Designing a minibinder against the iron-sulfur cluster assembly protein CyaY

Target, CyaY: MKINESDFNHLVDATLEWVENYLDERDVDIDYETSAGILTLEFENGSKLIINRQAPVSQLWLAARSGGFHFDYDDEQKQWRWDKDGTTFCHILNQVCLEQGAFSSSDIDFCQE

Starting binder: QIIIDEESYRKLKIIVNQVKKTYKILGLPITDDEKERLRRAGYILFGPGEDYEELIEELLKEQ

Predicted complex (target, then binder):
């Protein structure tokens, strides 16, 4: 574990802000609220997902209806990676938004680059 | 109950409380998968073979 707590918190904050900006720029029907460093998304159908952190173990955490996803930061590639198989945070976020939301996959792609 | 590593206990309590708060907001019961994740956090914080599993259950039942 090479990331100190301050750098970890900065990376998480940047990730939450990036998600918020993406939603704002796309004008999608996903409401969000950030409170105490926890980002809550609410879909039109009333279901929620939460993007949080577990600082003592240096993990970004995505809690969705289908389950929890915990991510380690890959400092070499500058990406959060799911600790089970290395899938990136943006791919997992796409998957859970599609599963919980009323959107087709063509409306949202957090991995767009 | 003797707590040998106060810092590890504090970190575990932070994690357990975050999980409880998160699932309260979601309106869902804490999943078995998330409980397994708590055990893995306990392993990271305390090492193998100790009472952190029982401690996790006690913390989960509080409030």

The structures and binding effects described here all come from computation, and none is an experimental measurement.

Problem: The starting binder is the first parent, the design against which a mutation is judged. What does I44K, in its second helix, do to binding?

Solution: Predicted binding is about the same, so the parent stays. The binder's I44 rests against target V57, and lysine keeps that contact. The hydrocarbon stretch beneath lysine's charged tip can probably stand in for isoleucine here.

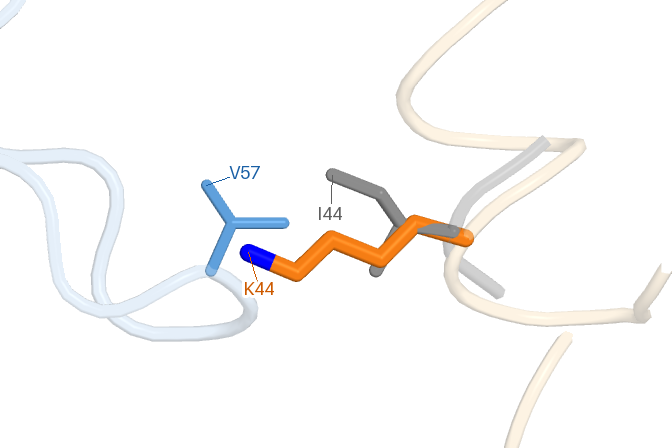
I44K beside target V57, with the old side chain in gray, the new one in orange and the target in blue. These views use one predicted model apiece and draw its polar contacts as dashes; the discussion ignores those that don't recur across predictions.

Problem: How does the binder respond to I14N in its first helix?

Solution: The mutant is predicted to bind about as tightly as the parent and is not kept. Isoleucine only grazes target P56, and asparagine has no lasting contact with the target. The neighboring binder residue I15 also loses touch with target V57, but these contacts seem to contribute little.

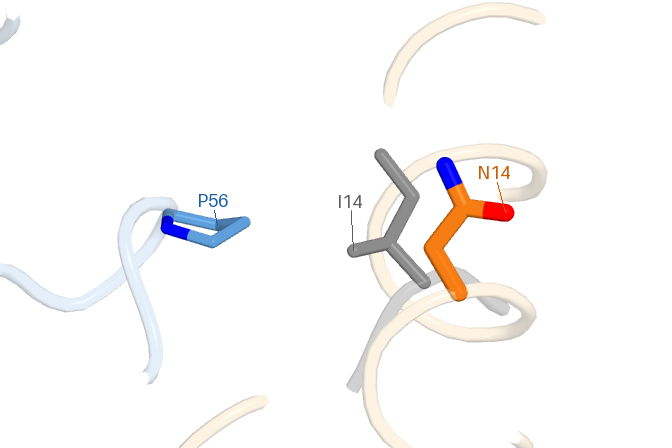
The binder mutation I14N, shown with target P56.

Problem: What follows from I44Q, which puts a neutral amide in the second helix?

Solution: Predicted binding hardly moves, and I44 remains. Glutamine lies against target V57, as isoleucine and lysine do. With hydrophobic, charged and neutral polar side chains faring alike, this contact appears to make few chemical demands.

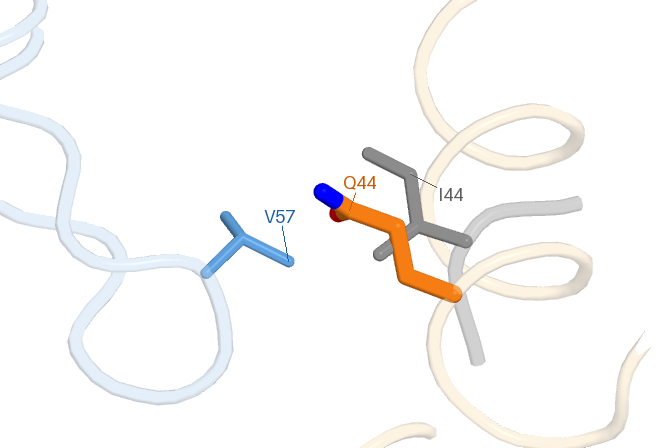
The binder mutation I44Q, shown with target V57.

Problem: What is the effect of T22M, which lengthens a side chain in the first helix?

Solution: This design is predicted to bind more weakly and is dropped. The parent's T22 nestles against target I50 and W61. The mutant cannot be placed on the target with confidence, so its contacts offer no explanation. Methionine may be too long for the space, but that is conjecture.

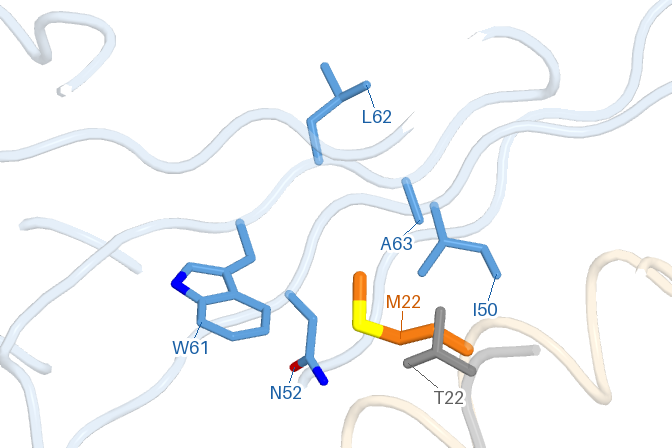
T22M on the binder, with target I50, N52, W61, L62 and A63.

Problem: How does I14M, exchanging a branched side chain in the first helix for a flexible one, compare with the parent?

Solution: The two are predicted to bind about equally, so I14 stays. Methionine settles against target P56, which isoleucine merely brushes. A fuller contact in a model does not necessarily bring a gain in predicted binding.

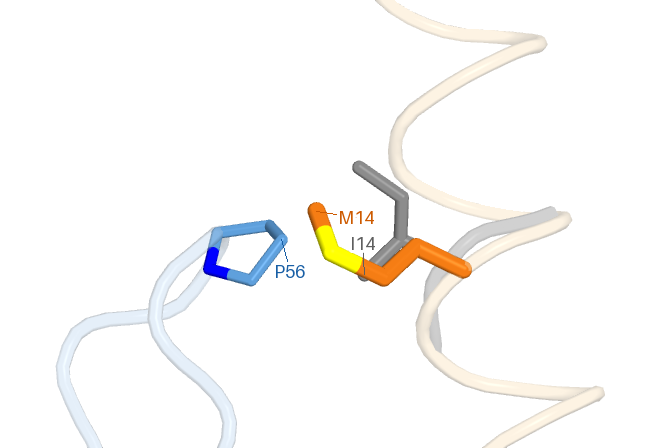
The binder mutation I14M next to target P56.

Problem: In the second helix, R37W replaces a positive charge with an aromatic ring system. What happens?

Solution: The mutant is predicted to bind far more tightly and becomes the parent. Arginine lies against target H70 and forms a salt bridge with target D83, but it also sits near the like charge of target K84. Tryptophan gives up the salt bridge, keeps the H70 contact, reaches target Q54 and V57, and hydrogen bonds to target Q59.

The first helix gains too: binder I15 now touches target Q54 and forms a backbone hydrogen bond with it, while binder T22 hydrogen bonds to target N52. The broad ring probably fills this surface better and helps seat both helices. Relief of charge repulsion may also contribute, though this step cannot separate the effects.

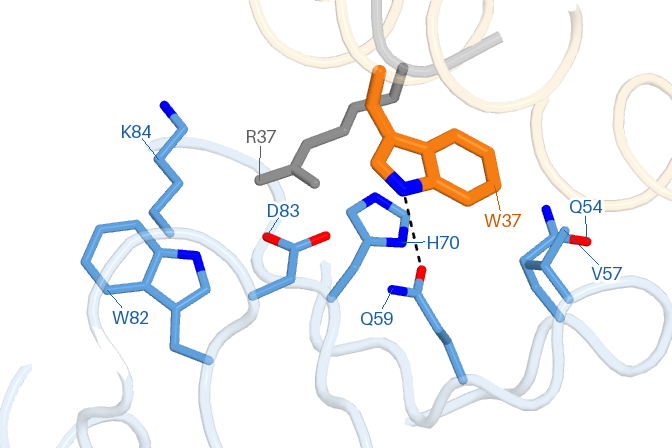
R37W on the binder, with target Q54, V57, Q59, H70, W82, D83 and K84.

Problem: With W37 in place, what does E34M do in the same helix?

Solution: Binding is predicted to be weaker, and E34 is retained. In this parent, glutamate lies against target W61 and hydrogen bonds to both W61 and H70. Methionine touches target W61, G68 and H70 but makes neither bond. The bonds from binder I15 to target Q54 and from binder Q18 to the backbone of target R53 also disappear. Aromatic neighbors can look like a purely hydrophobic site, yet these rings carry NH groups that seem to favor an acceptor.

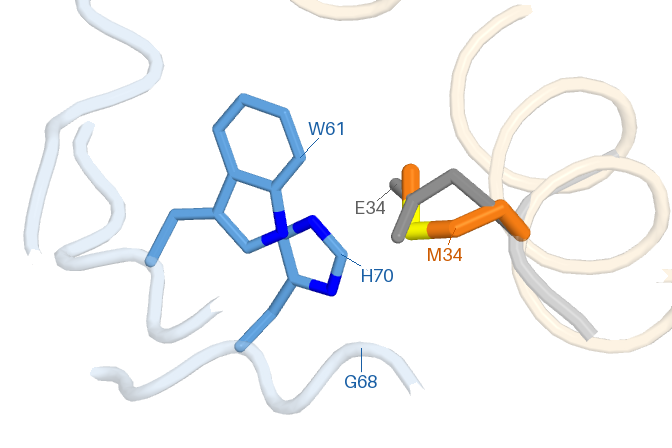
E34M on the binder, with target W61, G68 and H70.

Problem: What comes of I15T, a smaller and more polar residue in the first helix?

Solution: The design is predicted to bind more weakly, so it is set aside. Isoleucine fits against target Q54 and P56, with a backbone hydrogen bond to Q54. Threonine only skims these residues and lacks the bond, and binder E34 loses its hydrogen bond to target W61. Isoleucine's bulk probably helps hold the helix in position.

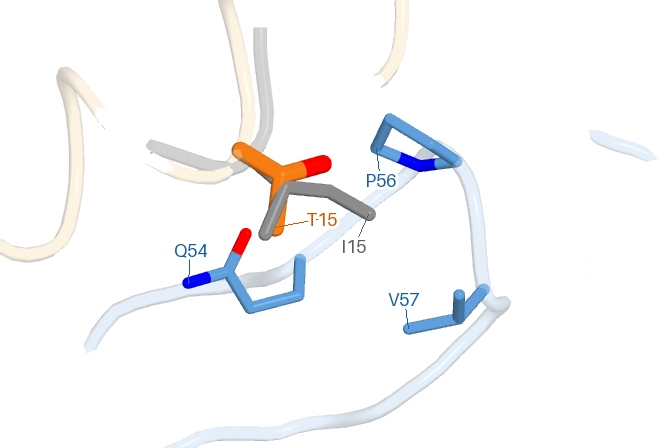
I15T on the binder, with target Q54, P56 and V57.

Problem: Q18N shortens a side chain in the first helix by one carbon while keeping its amide. How does it fare?

Solution: It is predicted to bind more tightly, and N18 joins W37 in the parent. Glutamine hydrogen bonds to target N52 and the backbone of target R53 while leaning on target Q54. Asparagine stays against Q54 and hydrogen bonds to it instead. The shorter amide may suit the spacing better, and it has less flexibility to lose on binding.

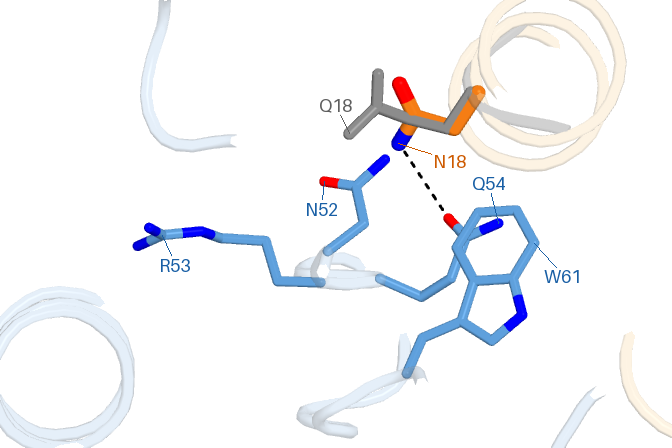
Q18N on the binder, with target N52, R53, Q54 and W61.

Problem: What happens when A41M extends a small side chain in the second helix?

Solution: Tighter binding is predicted, so M41 is carried forward with W37 and N18. Alanine makes no consistent contact with the target, whereas methionine reaches target V57. The likely benefit is extra hydrophobic burial at a residue that binder W37 already touches.

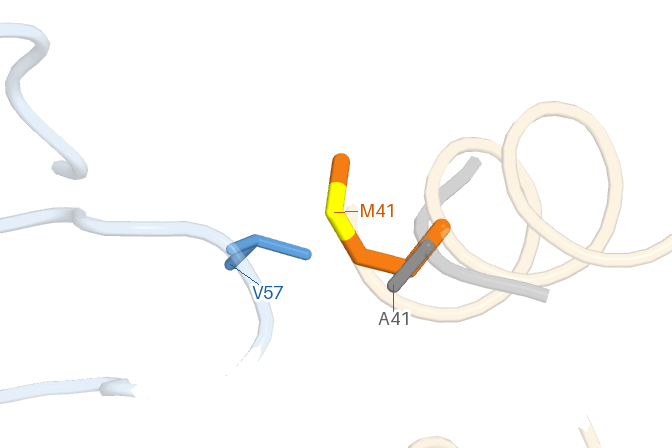
The binder mutation A41M next to target V57.

Problem: I15V removes a single carbon from a side chain in the first helix. What is the result?

Solution: The mutant is predicted to bind more weakly, and the parent keeps I15. Valine preserves the contacts with target Q54 and P56, including the backbone hydrogen bond, so the local contacts do not explain the loss. Farther away, binder D33 loses its hydrogen bond to the backbone of target G68, and binder E34 its bond to target W61. As with threonine, a smaller residue may let the binder shift.

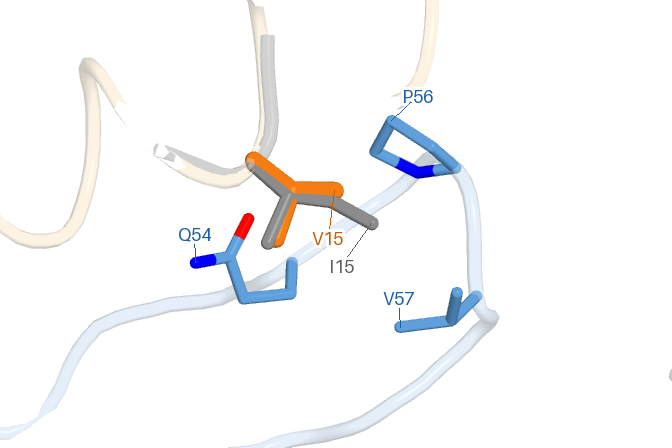
I15V on the binder, with target Q54, P56 and V57.

Problem: How does the current parent take I14T in its first helix?

Solution: Predicted binding is essentially unchanged, and the mutation is not adopted. Isoleucine now rests on target P56, and threonine does likewise. Together with the asparagine and methionine steps, this suggests that position 14 is a tolerant edge of the interface.

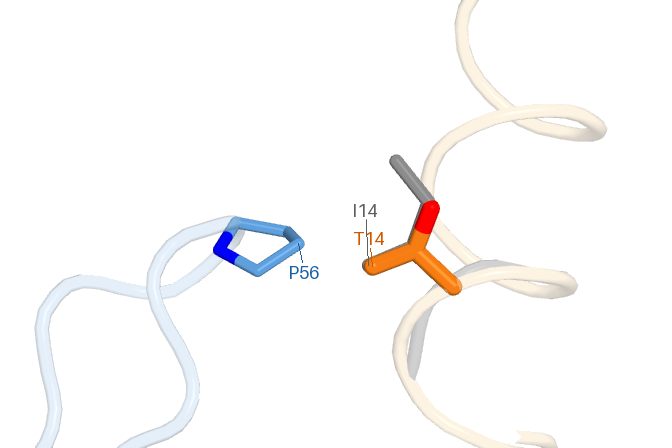
The binder mutation I14T, shown with target P56.

Problem: What does I25E, a negative charge near the end of the first helix, do to binding?

Solution: The prediction is level with the parent, which stays. Isoleucine contacts target I50, and glutamate keeps that contact while adding a salt bridge to target K48. The cost of drawing charged groups out of water may offset their attraction.

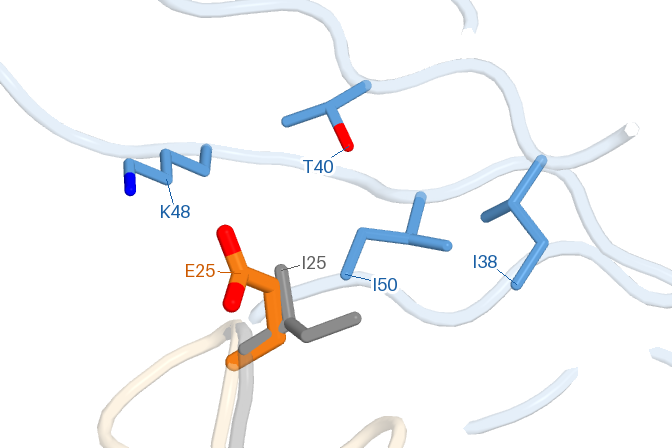
I25E on the binder, with target I38, T40, K48 and I50.

Problem: Now that M41 is present, what is the effect of N18Q, restoring the original residue in the first helix?

Solution: The reverted design is predicted to bind more weakly, so N18 stays. Glutamine still touches target Q54, but its hydrogen bond goes to the backbone of target R53 in place of Q54. The preference for asparagine thus holds with or without M41, supporting the idea that amide placement matters here.

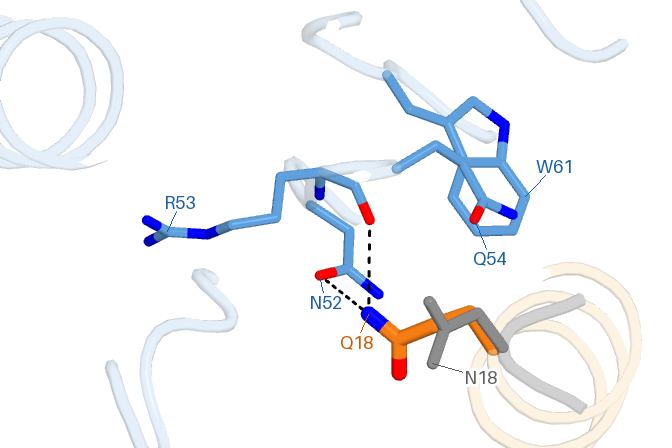
N18Q on the binder, with target N52, R53, Q54 and W61.

Problem: What follows from S8A, early in the first helix?

Solution: No real difference in binding is predicted, and S8 is left in place. Neither serine nor alanine maintains contact with the target. Alanine generally favors helices, but no benefit from that shows in this step.

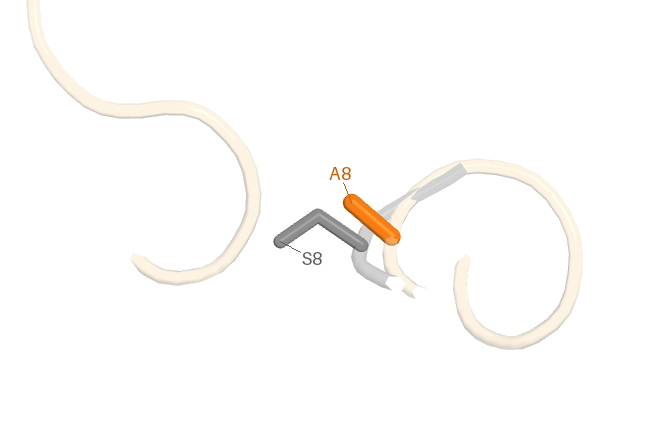
The binder mutation S8A, with no target residue near enough to be drawn.

Problem: L26W puts a large aromatic residue at the end of the first helix. How does the design fare?

Solution: It is predicted to bind far more weakly and is discarded. Leucine fits among target K48, L49, I50 and A63. Tryptophan keeps all but L49 and spreads to target A64 and R65, while binder W37 loses its contact with target V57. The ring is probably too large for leucine's place and pushes the binder out of its preferred seating.

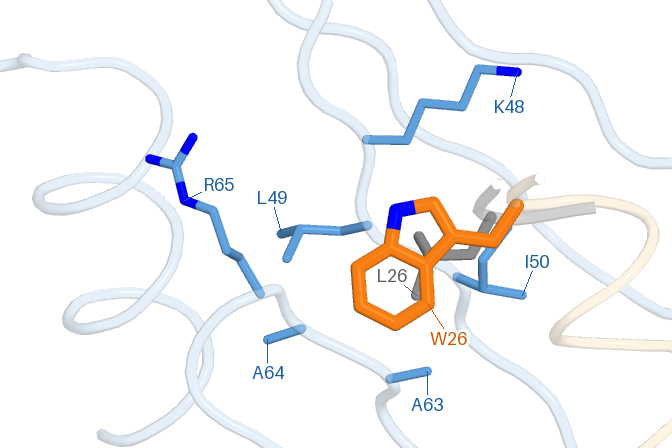
L26W on the binder, with target K48, L49, I50, A63, A64 and R65.

Problem: What happens when T22F puts a phenyl ring in the first helix?

Solution: Much weaker binding is predicted, so T22 remains. Threonine sits against target I50 and W61 and hydrogen bonds to target N52. Phenylalanine touches these and target I38 but cannot form that bond.

Other contacts rearrange. Binder I15 gains contact with target V57, and binder Y23 replaces binder D33 in bonding to the backbone of target G68. Binder L26 leaves target L49, and binder E34 loses its bond to target W61. Since methionine also fares poorly, in a parent without the N52 bond, excess size is the likelier shared cause.

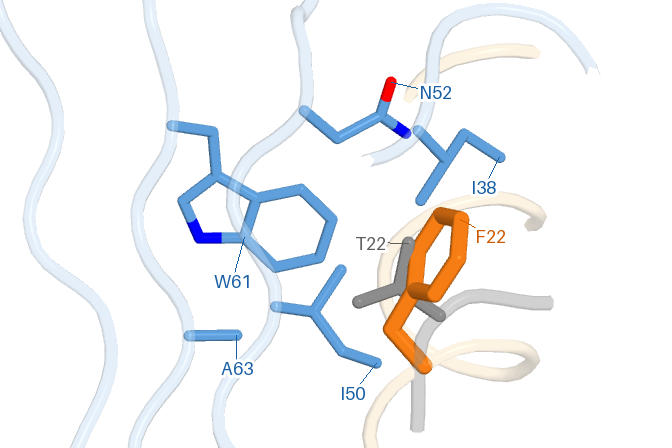
T22F on the binder, with target I38, I50, N52, W61 and A63.

The best design overall is Q18N/R37W/A41M. It is predicted to bind far more tightly than the starting binder, and its interface is modelled with confidence.

Final binder: QIIIDEESYRKLKIIVNNVKKTYKILGLPITDDEKEWLRRMGYILFGPGEDYEELIEELLKEQ

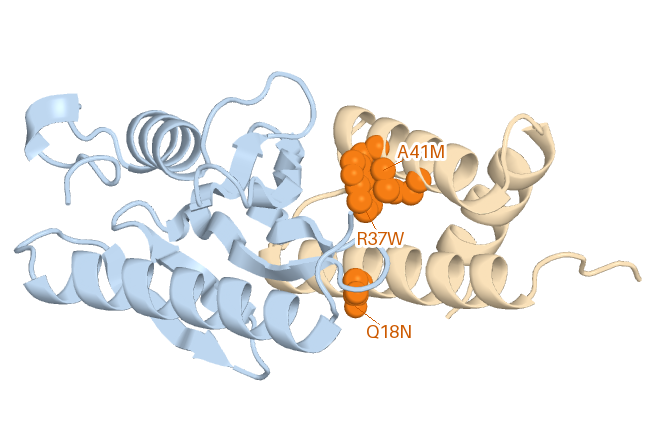
The final complex, with the target in pale blue, the binder in pale orange and the side chains changed by Q18N/R37W/A41M as orange spheres.

Against CyaY, the predictions favor a binder whose two helices combine well-sized hydrophobic side chains with well-placed hydrogen bonds. On the second helix, the largest gain comes from tryptophan at 37, spanning target Q54, V57 and H70 and bonding to Q59. Position 41 benefits from methionine's reach to target V57, and position 34 favors glutamate as a hydrogen-bond partner for target W61 and H70.

On the first helix, the predictions favor the full bulk of isoleucine at 15 against target Q54 and P56, and the short amide of asparagine at 18 bonding to Q54. They also favor compact threonine at 22 beside target I50, N52 and W61, and leucine at 26 against target K48 to I50 and A63.

Binder positions 8, 14, 25 and 44 accept the substitutions tried without predicted gain, even where a salt bridge is added. The changes the predictions disfavor are shrinking 15, lengthening 18, replacing the carboxylate at 34 with a hydrophobic group and, above all, putting large aromatic rings at 22 or 26.